# Nanobody variants against a DUF2835 domain-containing protein

The target is a DUF2835 domain-containing protein from Alteromonadales, and the sequence used may cover only one domain.

Target sequence: MQTEFYINLSYQQMLPYYQGSLQHVEVRDRLGRVLHIHARHFRSYFSPSGIQGLFRIQLSENGEFLSLQRISS

Starting nanobody (VHH): QVQLVESGGGLVQAGGSLRLSCAVSGRTSSIVAMGWFRQAPGKEREFVAGISWSGRNTYVADSAKGRFTISRDNAKNSVYLQMDSLKPEDTALYYCAAIKLAVLVQLDRESKYDYWGQGTQVTVSS

Co-folded model of the target and the binder:
């Protein structure tokens, strides 16, 4: 299964995920479904400007995490 | 390894209010969402309301919209269902349920709920 979602976190909003005090990012996909994604999958996208972009996630048939990619800023 | 205990049910007059509580114990770190379901005699169990563990995402069934509110208490590992403007049609056994760790969280899908309480009876008299 594949779906897409948008993220717009400022630096201050990103910090708890970078520091580890919040472990999961909760977002809605384009269909309004709730996604609960471990923050470690965003590590390469952390920046001084926070995290922004349209992301694509792939899940297994059992709903397990397979991959995460930013596909546009 | 997660246990759910409902409380707050009882007998109430039509138009009245009740607040149901669901106490969550055990490995609560594996829970990503909670929900309330109900089953009236002779009917299939139906979704009432759901809430993500963060509290940011809620969904209330059309039959309860505007009358029932779901909320979560971070400090007490508890989920509540505030039921206002109760009708005799709301009479049912109310179940608390929880969704185990999952990336896609589907609040209104009964089959996605892994843990279930034993239920608390709500009876609304006319």
């Amino acid at each position: 299964m594949q779906t897409e979602f948008y993220i717009n976190l400022s630096y201050q909003q990103m910090l708890p995920y970078y520091q580890g005090s919040l472990q999961h990012v909760e977002v809605r996909d384009r269909l309004g479904r709730v996604l609960h994604i471990h923050a470690r999958h965003f590590r390469s996208y952390f920046s001084p400007s926070g995290i922004q972009g349209l992301f694509r996630i792939q899940l297994s048939e059992n709903g397990e995490f397979l991959s995460l990619q930013r596909i546009s800023s | 390894q997660v246990q759910l205990v409902e409380s707050g049910g009882g007998l109430v007059q039509a138009g009245g209010s009740l607040r149901l509580s669901c106490a969550v114990s055990g490995r609560t770190s594996s829970i990503v969402a909670m929900g309330w379901f109900r089953q009236a005699p002779g009917k299939e169990r139906e979704f009432v309301a759901g809430i993500s563990w963060s509290g940011r995402n809620t969904y209330v069934a059309d039959s309860a919209k505007g009358r029932f509110t779901i909320s979560r208490d971070n400090a007490k590992n508890s989920v509540y269902l505030q039921m206002d403007s109760l009708k005799p049609e709301d009479t049912a056994l109310y179940y608390c349920a929880a969704i185990k760790l999952a990336v896609l969280v589907q609040l209104d899908r009964e089959s996605k709920y892994d843990y279930w309480g034993q239920g608390t009876q709500v009876t609304v008299s006319s």

Numbering is sequential along each chain, with no antibody scheme applied. The site lies mainly on the target's strands, around Glu26, Arg28 and Arg33 to His36. In the starting model, the binder's CDR2 hydrogen-bonds to Glu26 and Arg28, while CDR3 residues Val103 and Val105 pair backbone to backbone with target His36 and Val34.

Every structure and binding effect described here is predicted by computation, not measured. All changes are in the binder, and each variant is compared with the parent sequence, the best design up to that point.

## Arg56Gly

Arg56Gly in CDR2 is computed to be unfavorable. The arginine only grazes target Glu26, yet without it no reliable binding mode is predicted. Losing a positive charge near the glutamate, or loosening the loop with glycine, could be responsible.

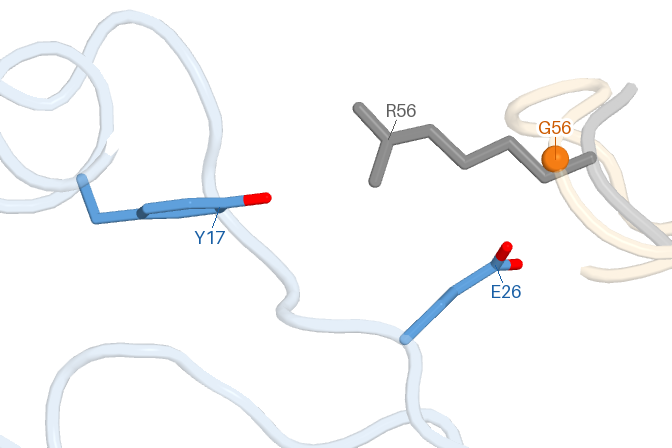
Arg56Gly with target Tyr17 and Glu26, showing the old side chain in gray, the new in orange and target residues in blue. These views use one predicted model apiece and draw its polar contacts as dashes; the text follows the consensus of the predictions, so the two can differ.

## Val32Thr and Val103His

Together, Val32Thr in CDR1 and Val103His in CDR3 are computed to be unfavorable. In the parent, Val32 rests against target His36 and Val103 against target Leu59. Both replacements are more polar, and the complex can no longer be modelled with confidence, though either change could be the cause.

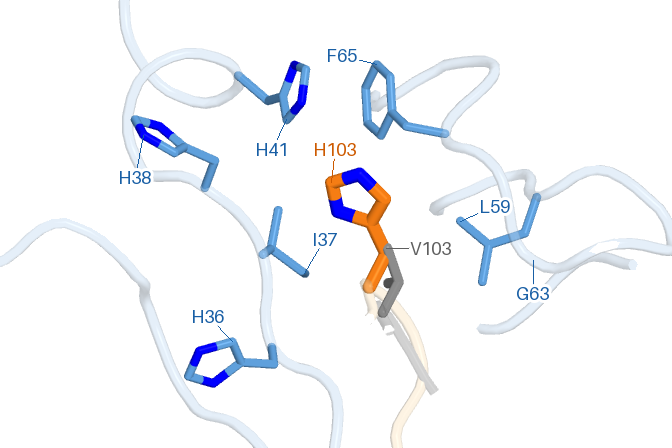
Val103His with target His36, Ile37, Leu59 and Phe65.

## Val103Gly

The effect of Val103Gly is computed to be unfavorable, and the binder's placement becomes uncertain. Glycine retains the backbone groups that bond to target His36, but it offers no side chain to Leu59, and its flexibility probably makes strand pairing more costly.

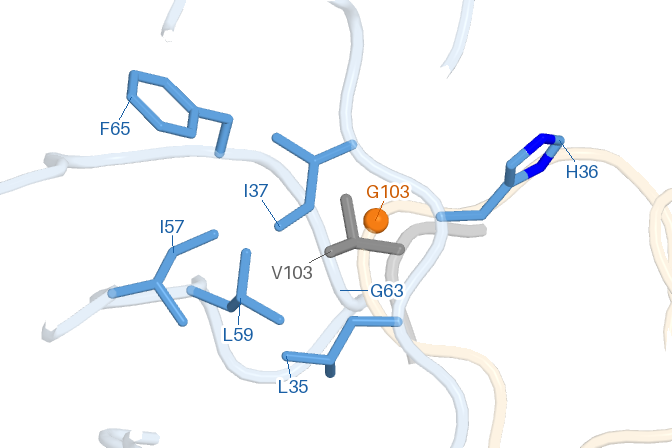
Val103Gly with target Leu35, His36, Ile37 and Leu59.

## Val103Gln

Val103Gln is computed to be unfavorable, again without a dependable model of the complex. Glutamine would bring a long, polar side chain to where valine meets target Leu59, which suggests that this hydrophobic spot prefers something compact and nonpolar.

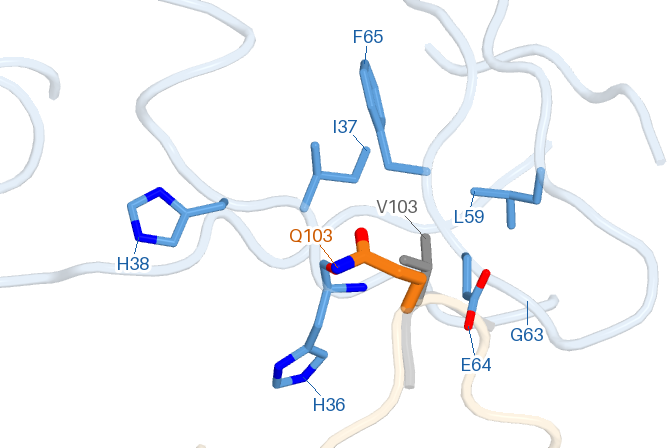
Val103Gln with target His36, Ile37, Leu59 and Phe65.

## Asn57Phe and Leu101Val

Combining Asn57Phe in CDR2 with Leu101Val in CDR3 is computed to be favorable. Asn57 hydrogen-bonds to target Glu26 and Arg28; phenylalanine gives up those bonds and lies across target Glu26, Val27, Arg28 and Val34. An aromatic ring plausibly suits this patch because the charged side chains have nonpolar stems.

Position 101 loses a faint contact with target His24, and binder Leu104 loses its contact with target Leu35. The ring is the likelier source of the gain, but it is not tested alone. Both changes enter the parent sequence.

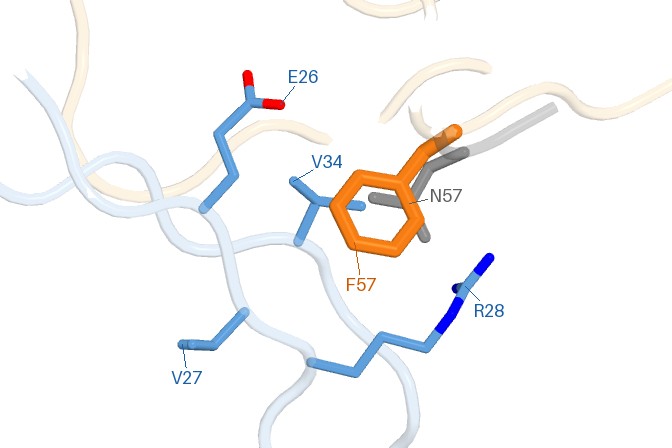
Asn57Phe with target Glu26, Val27, Arg28 and Val34.

## Ala102Glu

In CDR3, Ala102Glu is computed to be unfavorable. Alanine makes only marginal contact with target His36, and the glutamate variant has no trustworthy pose. A negative charge may be poorly accommodated here, but the contacts do not establish why.

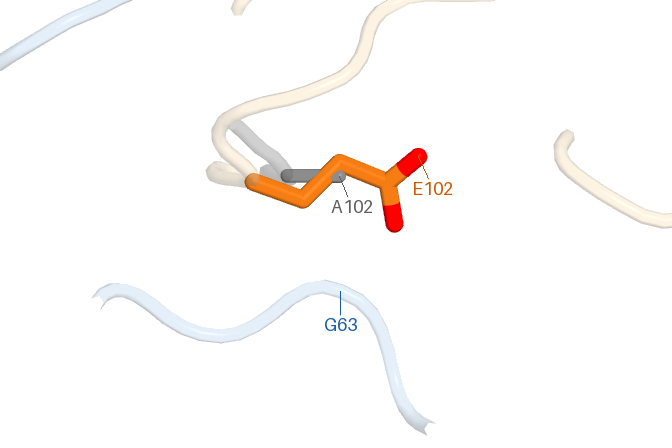
Ala102Glu with target Gly63.

## Phe57Asn and Val105Thr

The pair Phe57Asn and Val105Thr is computed to be strongly unfavorable, leaving the binding mode unresolved. Both parent residues lean on target Val34, and Val105 also pairs with its backbone. Removing the ring and swapping a methyl for a hydroxyl probably strips nonpolar cover from the same patch.

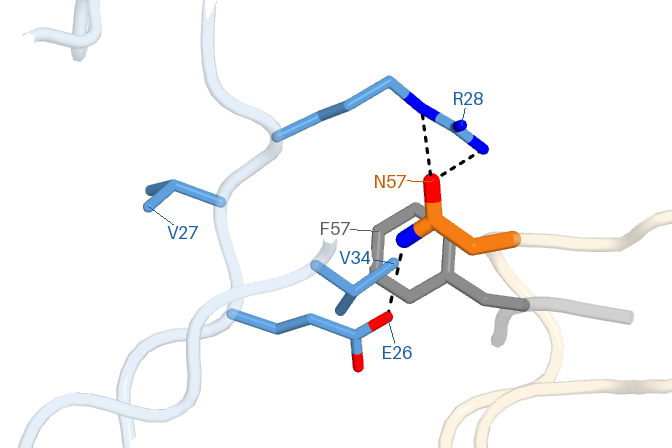
Phe57Asn with target Glu26, Val27, Arg28 and Val34.

## Ala102Asn

On its own, Ala102Asn is computed to be strongly favorable. Where alanine merely brushes target His36, asparagine hydrogen-bonds to the backbone of target Asn62 and sits against Gly63. Binder Leu104 also gains a backbone hydrogen bond with Gly63.

CDR3 now holds a target loop as well as the strand. Unlike glutamate, asparagine is short, neutral and able to donate hydrogen bonds, which may explain its fit against exposed backbone. Asn102 is carried forward.

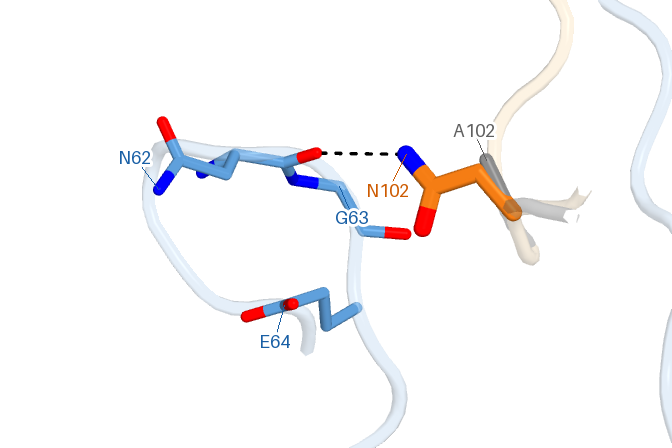
Ala102Asn with target Asn62, Gly63 and Glu64.

## Met34Val and Asp108Asn

Met34Val in CDR1 with Asp108Asn in CDR3 is computed to be favorable. Neither binder position touches the target consistently before or after, so the contacts leave the gain unexplained. Altered internal packing or the removal of a negative charge might contribute. Both changes join the parent sequence.

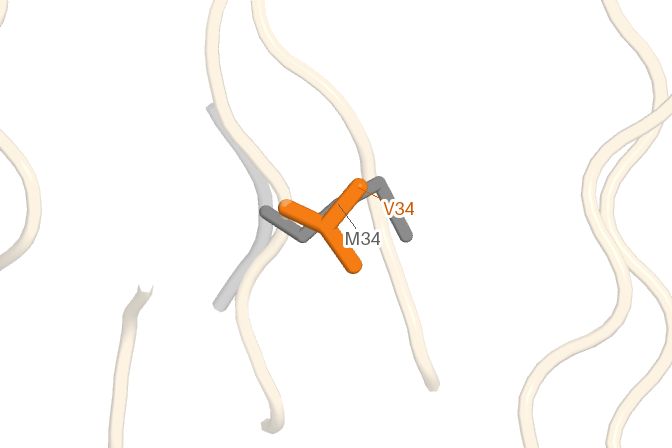
Met34Val, with no target residue near enough to be drawn.

## Ser54Val and Val105Tyr

The variant carrying Ser54Val in CDR2 and Val105Tyr is computed to be unfavorable. Position 54 loses its hydrogen bond to target Glu26 and only skims His36. Tyr105 bonds to Glu26 instead, lies against target Glu26, Val34 and His36, and keeps the backbone pairing. Binder Leu104 and Gln106 gain packing on target Leu35 and Arg33.

However, the hydrogen bonds from binder Asn102, Val103 and Leu104 to target Asn62 and Gly63 all disappear. Extra contact along the strands apparently does not compensate for releasing the loop.

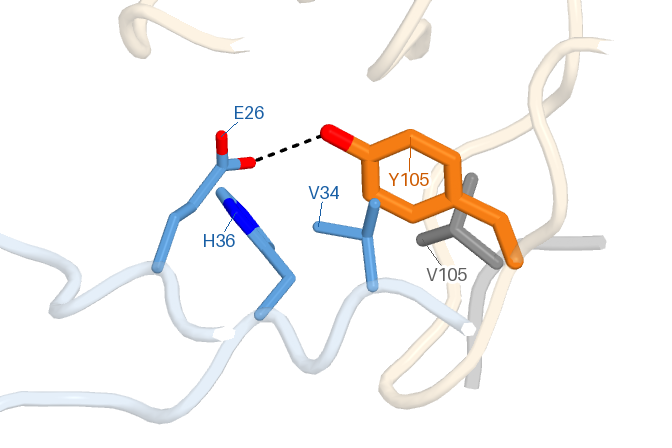
Val105Tyr with target Glu26, Val34 and His36.

## Phe57Asn and Lys112Asp

Making Phe57Asn alongside Lys112Asp in CDR3 is computed to be unfavorable. Asn57 restores hydrogen bonds to target Glu26 and Arg28, and binder Ser52 gains one to Glu26, but the ring's broad packing shrinks to target Val34 alone. This fits a preference for phenylalanine, although the charge reversal at 112 could matter even without steady target contact.

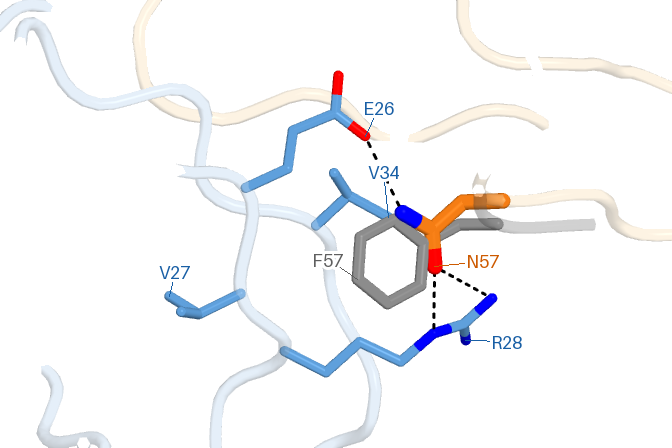
Phe57Asn with target Glu26, Val27, Arg28 and Val34.

## Val103Leu and Leu104Tyr

Val103Leu plus Leu104Tyr is computed to be strongly unfavorable, and no convincing complex emerges. In the parent, Val103 nestles against target Leu59 and Phe65, Leu104 meets target Met1, Arg33 and Gly63, and both make backbone hydrogen bonds. Enlarging both side chains may crowd that backbone out of position.

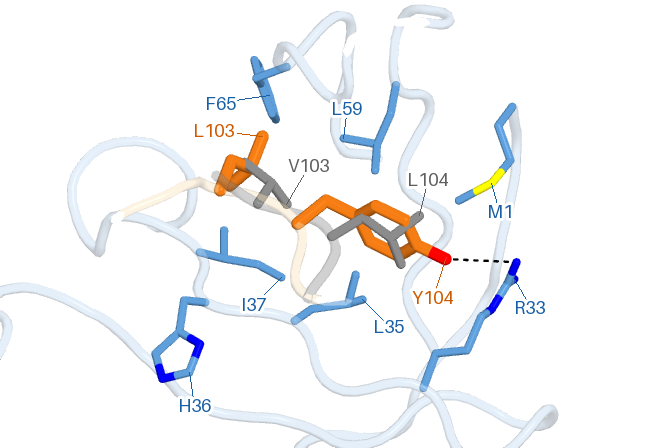
Val103Leu and Leu104Tyr with target Met1, Arg33, Leu35, Leu59 and Phe65.

## Val103Ala

Val103Ala is computed to be roughly neutral, and the parent keeps valine. Alanine preserves the backbone bonds to target His36 and Gly63 and the contact with Phe65, trading Leu59 for Glu64. Binder Asn102 also gains contact with Glu64, while Leu104 loses target Met1.

With the target loop engaged, a methyl group seems sufficient here. Glycine was tried in an earlier parent, so the two results are not directly comparable.

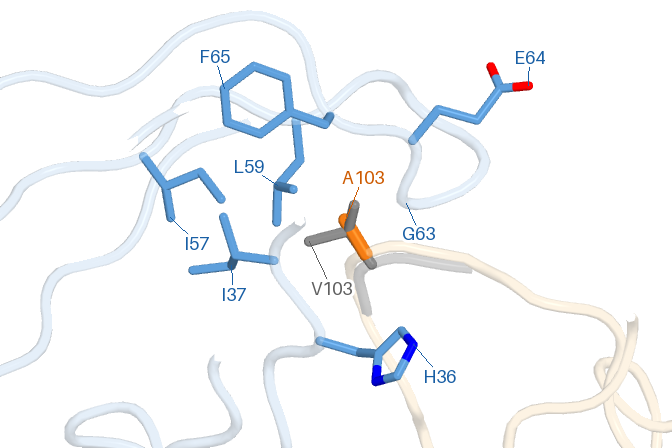
Val103Ala with target His36, Leu59, Gly63, Glu64 and Phe65.

## Ser54Arg and Asn102Gly

Jointly, Ser54Arg and Asn102Gly are computed to be strongly unfavorable. Despite its complementary charge, Arg54 only lies against target Glu26, without serine's hydrogen bond. Gly102 loses target Asn62 and Gly63, and binder Val103 and Leu104 lose their backbone bonds to Gly63. This is consistent with Asn102 anchoring the loop, though the change at 54 may share the cost.

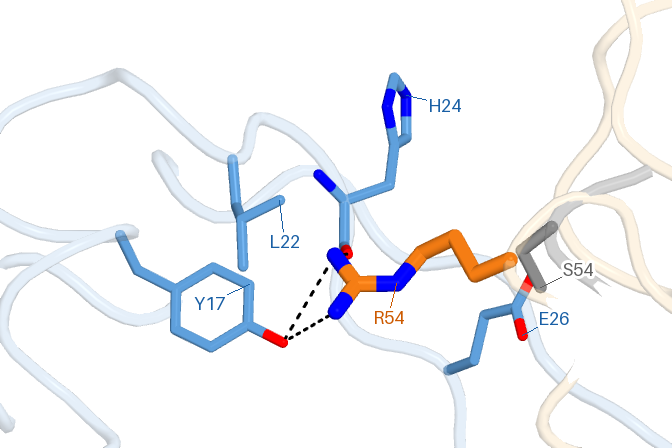
Ser54Arg with target Tyr17, Leu22, His24 and Glu26.

## Ser54Gly and Gln106Tyr

Ser54Gly paired with Gln106Tyr in CDR3 is computed to be strongly unfavorable. Gly54 bonds to target Glu26 through its backbone, and binder Ser52 and Arg56 add bonds to that residue. Tyr106 settles against target Arg33, which glutamine hardly reaches. Leu104 loses its packing on target Gly63, but the contacts do not readily account for so large a penalty.

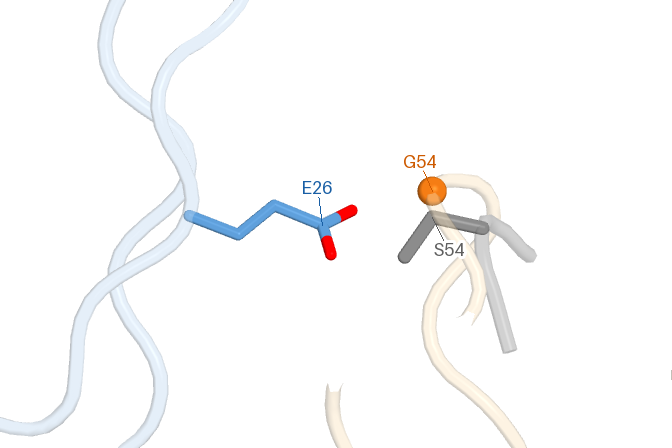
Ser54Gly with target Glu26.

## Thr58Ser

Thr58Ser in CDR2 is computed to make little difference and is not retained. Both residues hydrogen-bond to target Arg28 through their own backbone, so threonine's extra methyl appears dispensable.

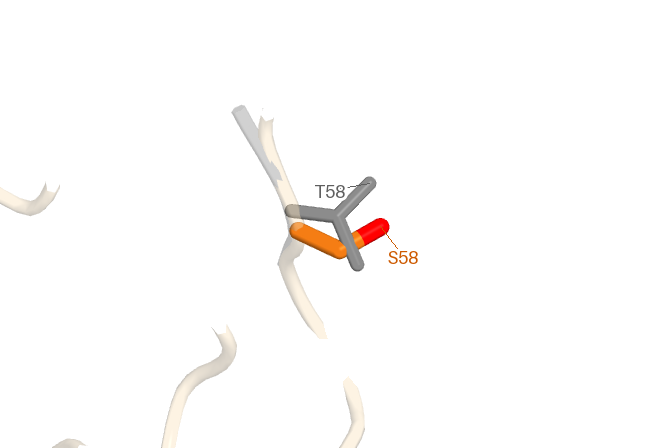
Thr58Ser, with no target residue close enough to appear.

## Ser54Gln and Phe57Ala

The combination of Ser54Gln and Phe57Ala is computed to be strongly unfavorable. Gln54 touches target Glu26 without hydrogen-bonding to it, and Ala57 retains only target Val34 from the patch the ring covers. A new bond from binder Ser52 to Glu26 apparently cannot offset these losses.

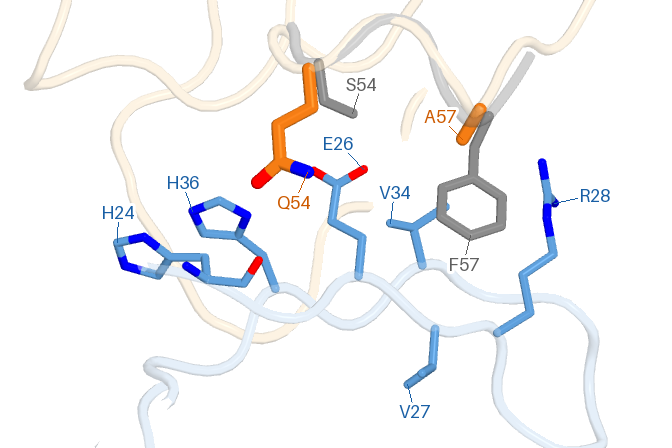
Phe57Ala and Ser54Gln with target Glu26, Val27, Arg28, Val34 and His36.

## The resulting design

The best design carries Met34Val, Asn57Phe, Leu101Val, Ala102Asn and Asp108Asn. Its predicted binding is far more favorable than that of the starting nanobody, and its interface is modelled with confidence.

Final sequence: QVQLVESGGGLVQAGGSLRLSCAVSGRTSSIVAVGWFRQAPGKEREFVAGISWSGRFTYVADSAKGRFTISRDNAKNSVYLQMDSLKPEDTALYYCAAIKVNVLVQLNRESKYDYWGQGTQVTVSS

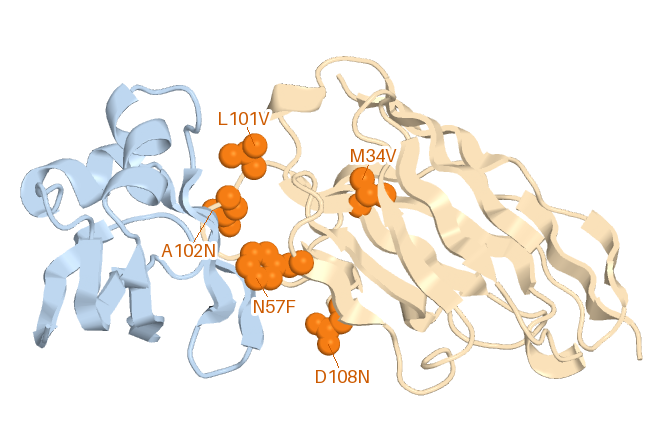
The whole final complex, with the target in pale blue, the binder in pale orange and side chains that differ from the start as orange spheres.

## What this target wants from a binder

The predictions favor a CDR3 whose backbone, at positions 103 to 105, bonds to target Val34, His36 and Gly63. Asparagine at 102, reaching the backbone of target Asn62, is the best-supported gain because it is tested alone. Position 103 suits a small nonpolar side chain, valine or alanine, beside target Phe65. Leu104 and Val105 supply packing on target Met1, Arg33 and Val34, and binder Val32 covers target His36.

In CDR2, the predictions favor phenylalanine at 57 over target Glu26 to Arg28 and Val34, and serine at 54 bonding to Glu26, although both conclusions rest on paired changes. Arginine is preferred to glycine at 56, while 58 accepts threonine or serine.

They argue against glutamate at 102, glycine or glutamine at 103, and enlarging 103 and 104 together. Added hydrogen bonds to target Glu26 are a poor guide to predicted binding, and new contacts elsewhere do not appear to justify losing the hold on target Asn62 and Gly63.